The starting design is a 126-residue nanobody that sits against NapD, a protein from Bacillaceae, using its CDR3 loop.

Target sequence: MVISSFIAEFTQKERERVRTELEEFSGVEIHKVIDNTKFILTLEKRTLDESYKTADRMSKISGLTHLCLVYTNFEDEVAGHSQAET

Starting nanobody: QVQLVESGGGLVQAGDSLRLSCAASGRTSHLKQMAWFRQAPGKEREFVAAIILDSGTTYYADSVRGRFTISKDNAKNTVNLRMNSLKSEDTAIYYCAAASFVAEIYPSPSGVYGYWGQGTQVTVSS

Numbering runs sequentially along each chain, not by an antibody scheme. Binder residues Val102 and Glu104 form backbone hydrogen bonds with the target strand containing Leu67 and Leu69. The binder's Phe101 lies between that strand and a helix, while its Pro109 and Val112 rest on the helix at target Tyr52. All structures and outcomes here come from computational prediction of each variant's interface, not from measurement.

## Step 1: F101M/I105T

In CDR3, Phe101 touches target Ala55, Asp56, Leu67 and Leu69, and Ile105 touches target Leu69 and Thr72. With methionine and threonine in their places, the design scores far below the baseline and has no reliable pose. Lost hydrophobic packing is a likely cause, though either substitution could be responsible.

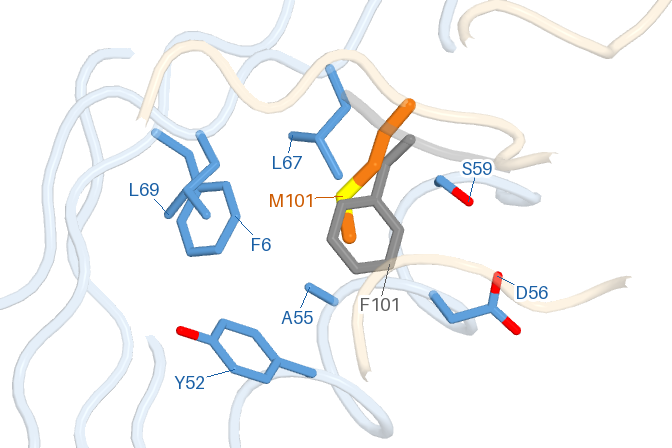
F101M, with the old side chain gray, the new one orange, and target residues including Ala55, Leu67 and Leu69 blue. These views use one predicted model apiece and draw its polar contacts as dashes; some don't hold up in repeat predictions, and the text doesn't count them.

## Step 2: F101K/V112M/Y115D

Phe101 becomes lysine, Val112 (on target Tyr52) becomes methionine, and Tyr115, which grazes target Lys60, becomes aspartate. The result falls far below the baseline, and the nanobody cannot be placed with confidence. A charge at 101 probably suits the target's leucines poorly, but the three effects cannot be separated.

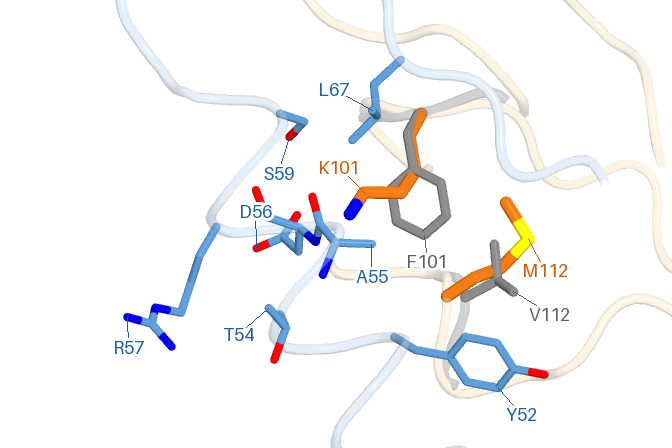
F101K/V112M overlaid on the earlier pose, near target Tyr52, Asp56 and Leu67.

## Step 3: F101I/V112R

Isoleucine replaces the ring between helix and strand, and arginine replaces the valine on target Tyr52. This pair scores far below the baseline, with no dependable pose. Isoleucine may be too short to span the patch, arginine may be too large and polar, or both.

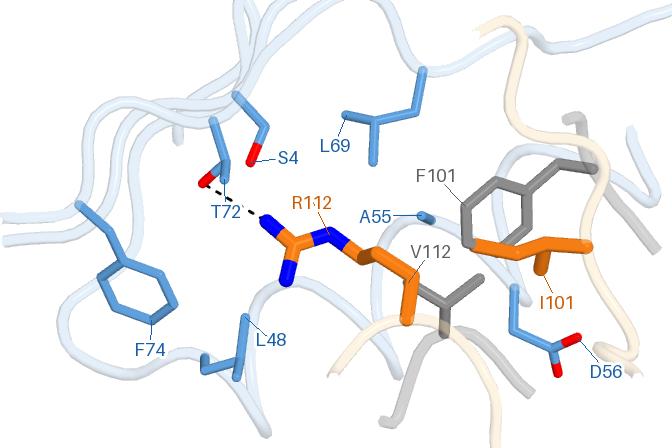
F101I/V112R with target residues including Ala55, Asp56 and Leu69.

## Step 4: G114S

Gly114, late in CDR3, has no consistent contact with the target. Serine there scores above the baseline and is carried forward. It brushes target Asp56, so it may offer the carboxylate a polar partner, and replacing glycine may also steady the loop.

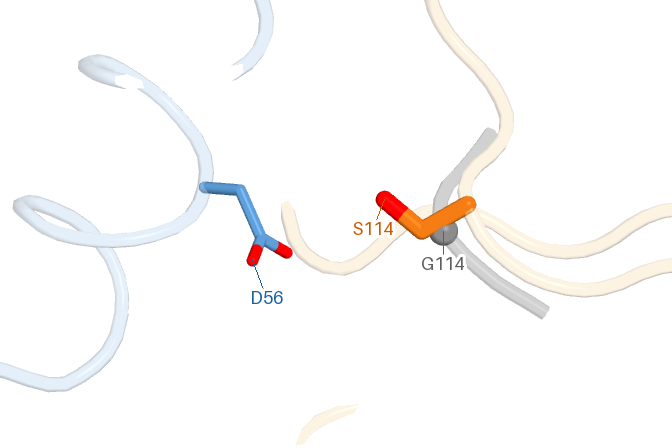
G114S beside target Asp56.

## Step 5: S100P/V102Y

Binder Ser100 hydrogen-bonds to target Asp56 and, through its backbone, to target Ser59. Val102 pairs with the target strand and lies against its His66 and Cys68. Proline and tyrosine at these positions put the design far below the baseline, without a trustworthy pose. Proline has neither a hydroxyl nor a backbone NH, and tyrosine may crowd the strand, so either could disrupt this stretch.

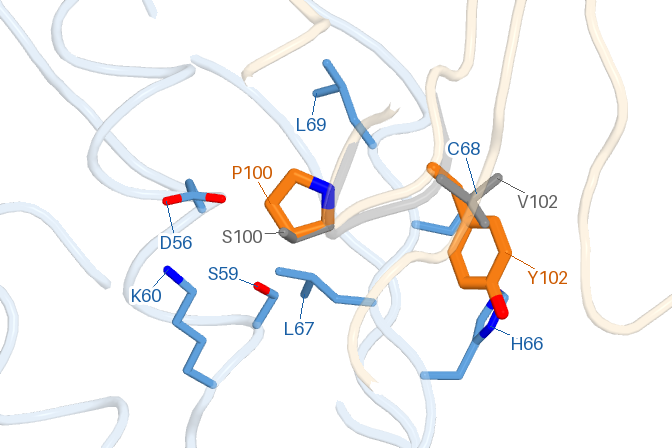
S100P/V102Y overlaid on the earlier pose, near target Asp56, Ser59, His66 and Cys68.

## Step 6: I105N

In the current baseline, Ile105 of CDR3 rests on target Leu69. The asparagine variant scores above it and becomes the new baseline.

Asn105 hydrogen-bonds to the backbone of target Val70, and the pose shifts. Binder Tyr106 now lies against target Leu69 and Tyr71 and bonds to the backbone of Thr72. In exchange, binder Glu104 loses its strand contacts, and Ser100 loses its backbone bond to target Ser59. An amide suits exposed strand backbone, and the new contacts apparently outweigh the old.

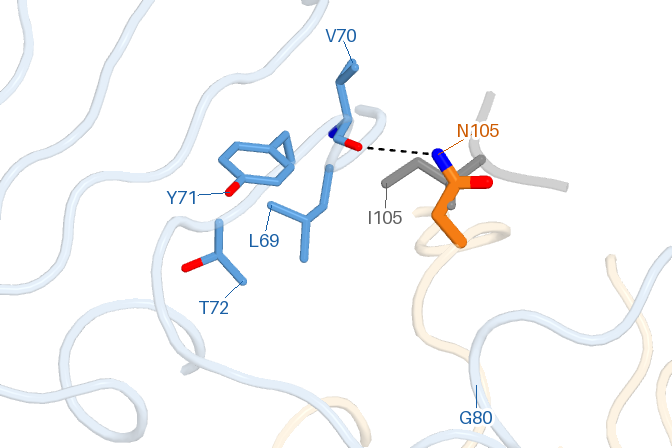
I105N with target Leu69, Val70, Tyr71 and Thr72.

## Step 7: F101L

Phe101 now reaches target Tyr52 as well as Ala55, Asp56, Leu67 and Leu69. Changing it alone to leucine scores far below the baseline and leaves the pose uncertain. Since leucine is also hydrophobic, the ring's size and flat shape seem to matter.

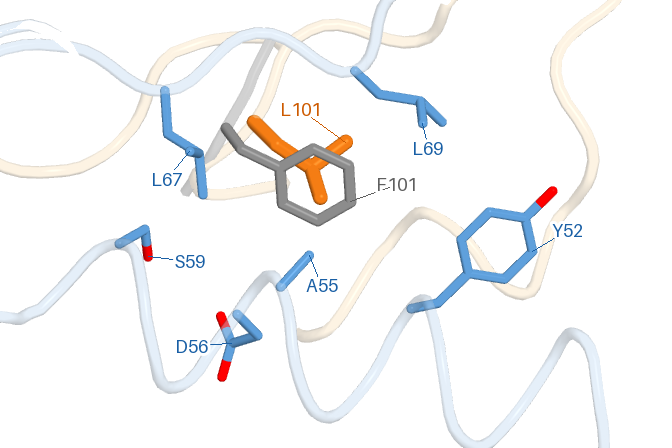
F101L overlaid on the earlier pose, among target Tyr52, Ala55, Leu67 and Leu69.

## Step 8: S100T/V102I/P109A

Ser100 by now only skims target Asp56, Ser59 and Lys60. Val102 still sits on target His66 and Cys68, and Pro109 on target Tyr52. Together these CDR3 substitutions score above the baseline, and all three are kept.

Thr100 hydrogen-bonds to target Asp56 and Ser59, Ile102 retains the backbone pairing and the Cys68 contact, and Ala109 stays on Tyr52. In CDR2, Asp54 gains a hydrogen bond to target His66. Threonine's branch may hold its hydroxyl toward the helix, but the gain belongs to the set.

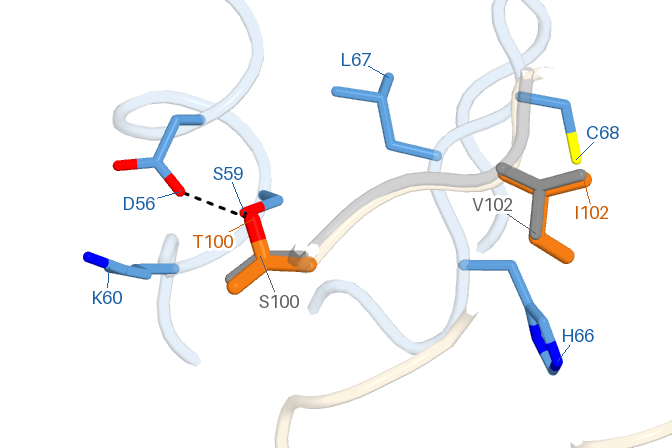
S100T/V102I with target Asp56, Ser59, His66 and Cys68.

## Step 9: Y59F/Y106D

The binder's Tyr59, in CDR2, makes no lasting target contact, whereas its Tyr106 covers target Leu69, Tyr71 and Thr72 and bonds to the Thr72 backbone. The double substitution scores below the baseline. The pose moves, Phe59 remains unengaged, and Asp106 only grazes target Tyr52, Leu69 and Thr72. Losing the ring at 106 is the likelier cause, though it is not isolated.

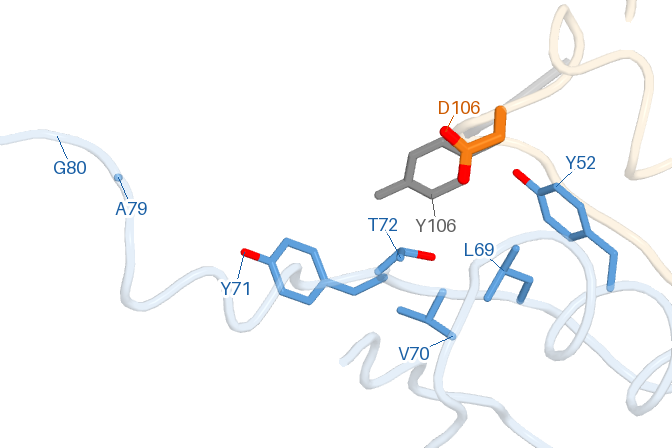
Y106D with target Tyr52, Leu69, Tyr71 and Thr72.

## Step 10: P107N

Pro107 follows Tyr106 in CDR3 and has no regular partner on the target. With asparagine there, the design lands far below the baseline and no convincing pose emerges. Contacts do not explain this; proline's rigidity may hold the loop in shape.

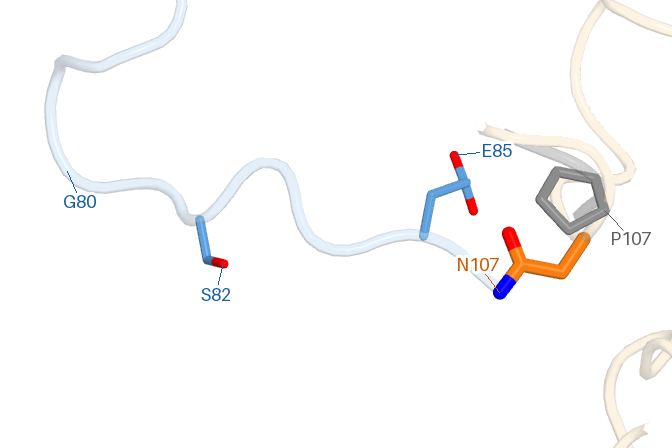
P107N with target Gly80, Ser82 and Glu85.

## Step 11: A103V

Ala103 of CDR3 touches target Leu69, and valine adds two methyl groups to it. The variant scores far below the baseline. Val103 still meets Leu69, but the pose changes, which suggests there is little room for a branched side chain here.

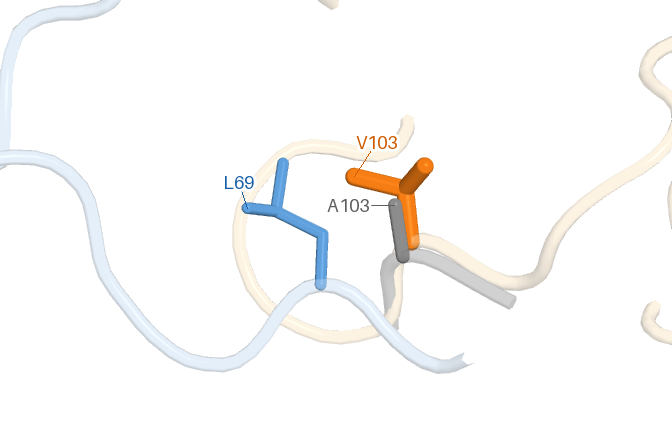
A103V beside target Leu69.

## Step 12: F101L/I102A

Both side chains shrink: Phe101, which bridges helix and strand, and Ile102, which lies on target Cys68. The design comes out far below the baseline.

Leu101 contacts target Phe6, Ala55, Leu67 and Leu69 but lets go of Tyr52 and Asp56. Ala102 keeps the backbone pairing and touches target His66 and Cys68. Binder Lys32 also meets His66, while the hydrogen bonds from binder Asp54 to His66 and Thr100 to Asp56 disappear. As in step 7, leucine seems a poor stand-in for the ring, though alanine may contribute.

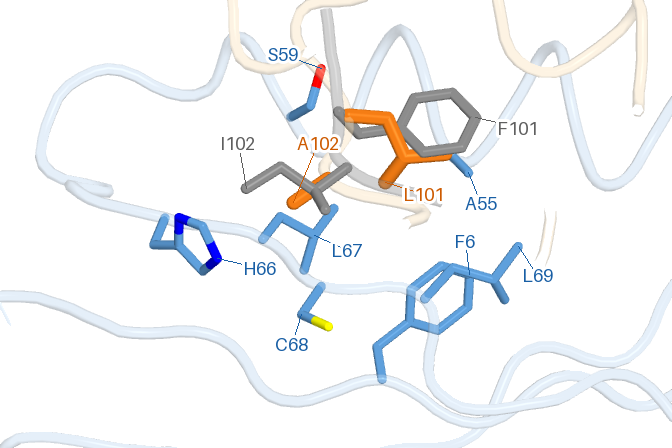
F101L/I102A with target Phe6, Ala55, His66, Cys68 and Leu69.

## Step 13: Y59F/G111D

Binder Tyr59, with no settled target contact, loses its hydroxyl, and Gly111 of CDR3, lightly touching target Tyr52, becomes aspartate. This scores far below the baseline and gives no reliable placement. Adding bulk and charge beside Tyr52 looks the more disruptive change, but this pair alone cannot show that.

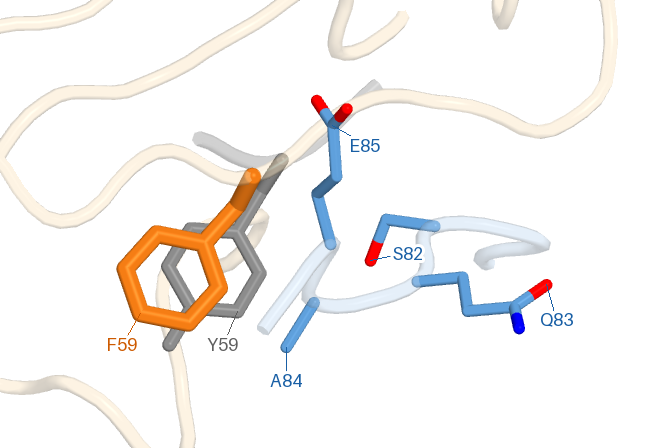
Y59F with target Ser82, Gln83, Ala84 and Glu85.

## Step 14: T58N

Thr58 in CDR2 just reaches Thr86, the target's last residue. Asparagine scores about level with the baseline and is not kept. Asn58 brushes target Glu85 instead, and binder His30 gains a contact with target Lys60. These peripheral contacts appear to count for little.

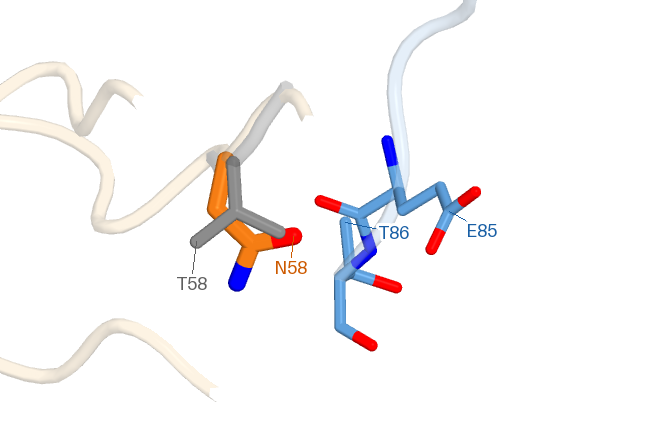
T58N with target Glu85 and Thr86.

## Step 15: T57S/Y115E

Thr57 in CDR2 has no stable target contact, and Tyr115 in CDR3 grazes target Lys60. The pair scores above the baseline, so both substitutions carry forward. Neither Ser57 nor Glu115 touches the target consistently, leaving the gain unexplained by contacts. Longer-range attraction between the glutamate and Lys60 is one possibility.

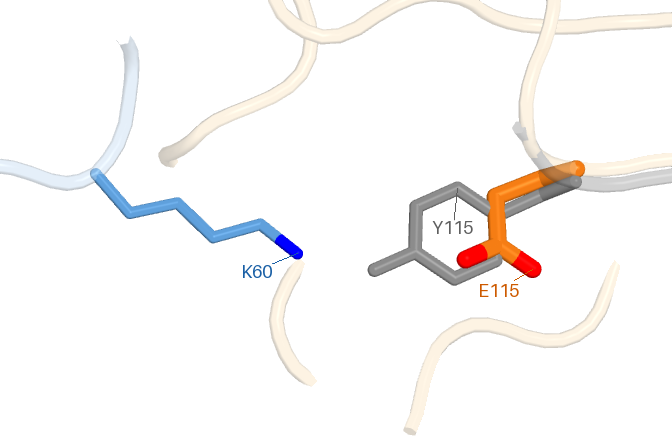
Y115E with target Lys60.

## Step 16: Y59L

Leucine replaces binder Tyr59, which still lacks a steady partner. The design scores much the same, and the baseline stays. Although the pose shifts, Leu59 does not engage the target either, so this position seems not to need an aromatic ring.

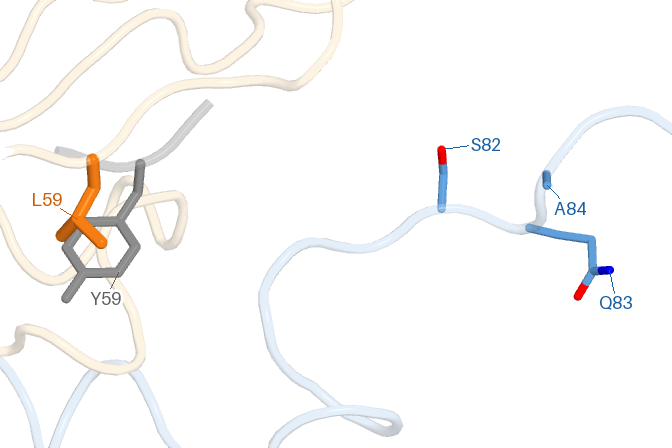
Y59L with target Ser82, Gln83 and Ala84.

## Step 17: G111D

Gly111, at the edge of target Tyr52, now becomes aspartate on its own. It scores far below the baseline, even though Asp111 makes fuller contact with Tyr52. A carboxylate against an aromatic ring may be costly to desolvate, or the loop may need glycine's backbone freedom. This substitution could also account for step 13.

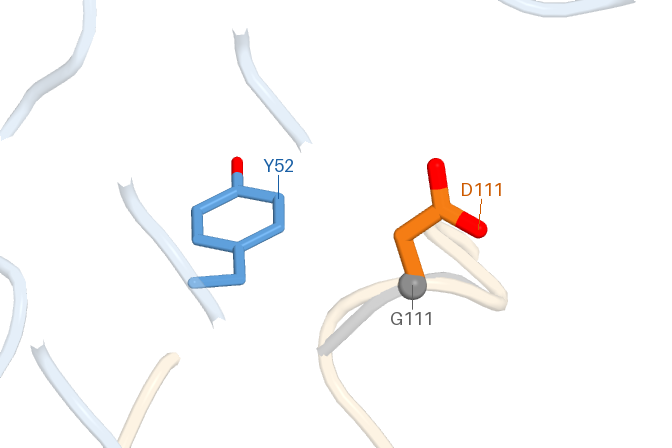
G111D beside target Tyr52, with the old binder overlaid on the new pose.

## Step 18: V112P

Val112 of CDR3 leans on target Tyr52. Proline in its place scores below the baseline. The Tyr52 contact survives, so the cost may lie in proline's constraint on the backbone or its missing NH.

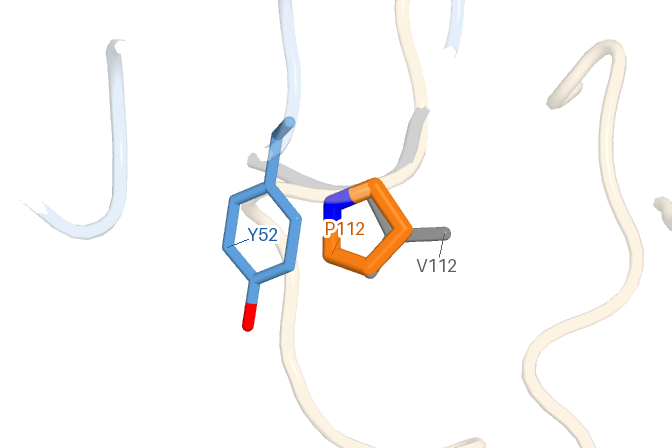
V112P beside target Tyr52.

## The resulting design

The best design is the one from step 15, carrying T57S/S100T/V102I/I105N/P109A/G114S/Y115E. It scores far above the start, and its interface is predicted with confidence.

Final nanobody: QVQLVESGGGLVQAGDSLRLSCAASGRTSHLKQMAWFRQAPGKEREFVAAIILDSGSTYYADSVRGRFTISKDNAKNTVNLRMNSLKSEDTAIYYCAAATFIAENYPSASGVYSEWGQGTQVTVSS

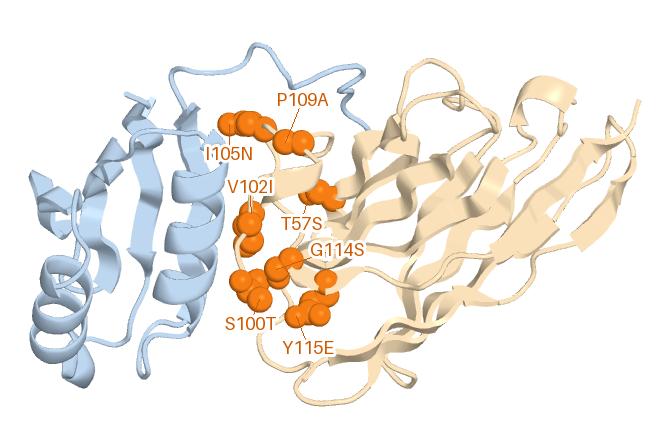
The final complex, with the target pale blue, the binder pale orange, and side chains that differ from the start as orange spheres.

The predictions favor a CDR3 that pairs with the target strand while covering the neighbouring helix. At its centre they favor phenylalanine at 101, spanning target Tyr52, Ala55, Asp56, Leu67 and Leu69. Along the strand, they favor valine or isoleucine at 102 with its backbone bonded to Leu67 and Leu69, a small alanine at 103, asparagine at 105 for the target's Val70 backbone, and tyrosine at 106 over target Leu69, Tyr71 and Thr72.

On the helix, small hydroxyl side chains fit: binder Thr100 bonds to target Asp56 and Ser59, and binder Ser114 to Asp56. Compact nonpolar residues at 109 and 112 cover target Tyr52. Outside CDR3, binder Lys32 and Asp54 add hydrogen bonds to the target's Thr65 backbone and His66, respectively, while binder positions 58 and 59 appear more tolerant.

The predictions disfavor replacing Phe101, even with leucine, as well as valine at 103, asparagine in place of Pro107, aspartate in place of Gly111, and proline at 112. S100P, V102Y and Y106D also look worth avoiding, although each appears only in combination.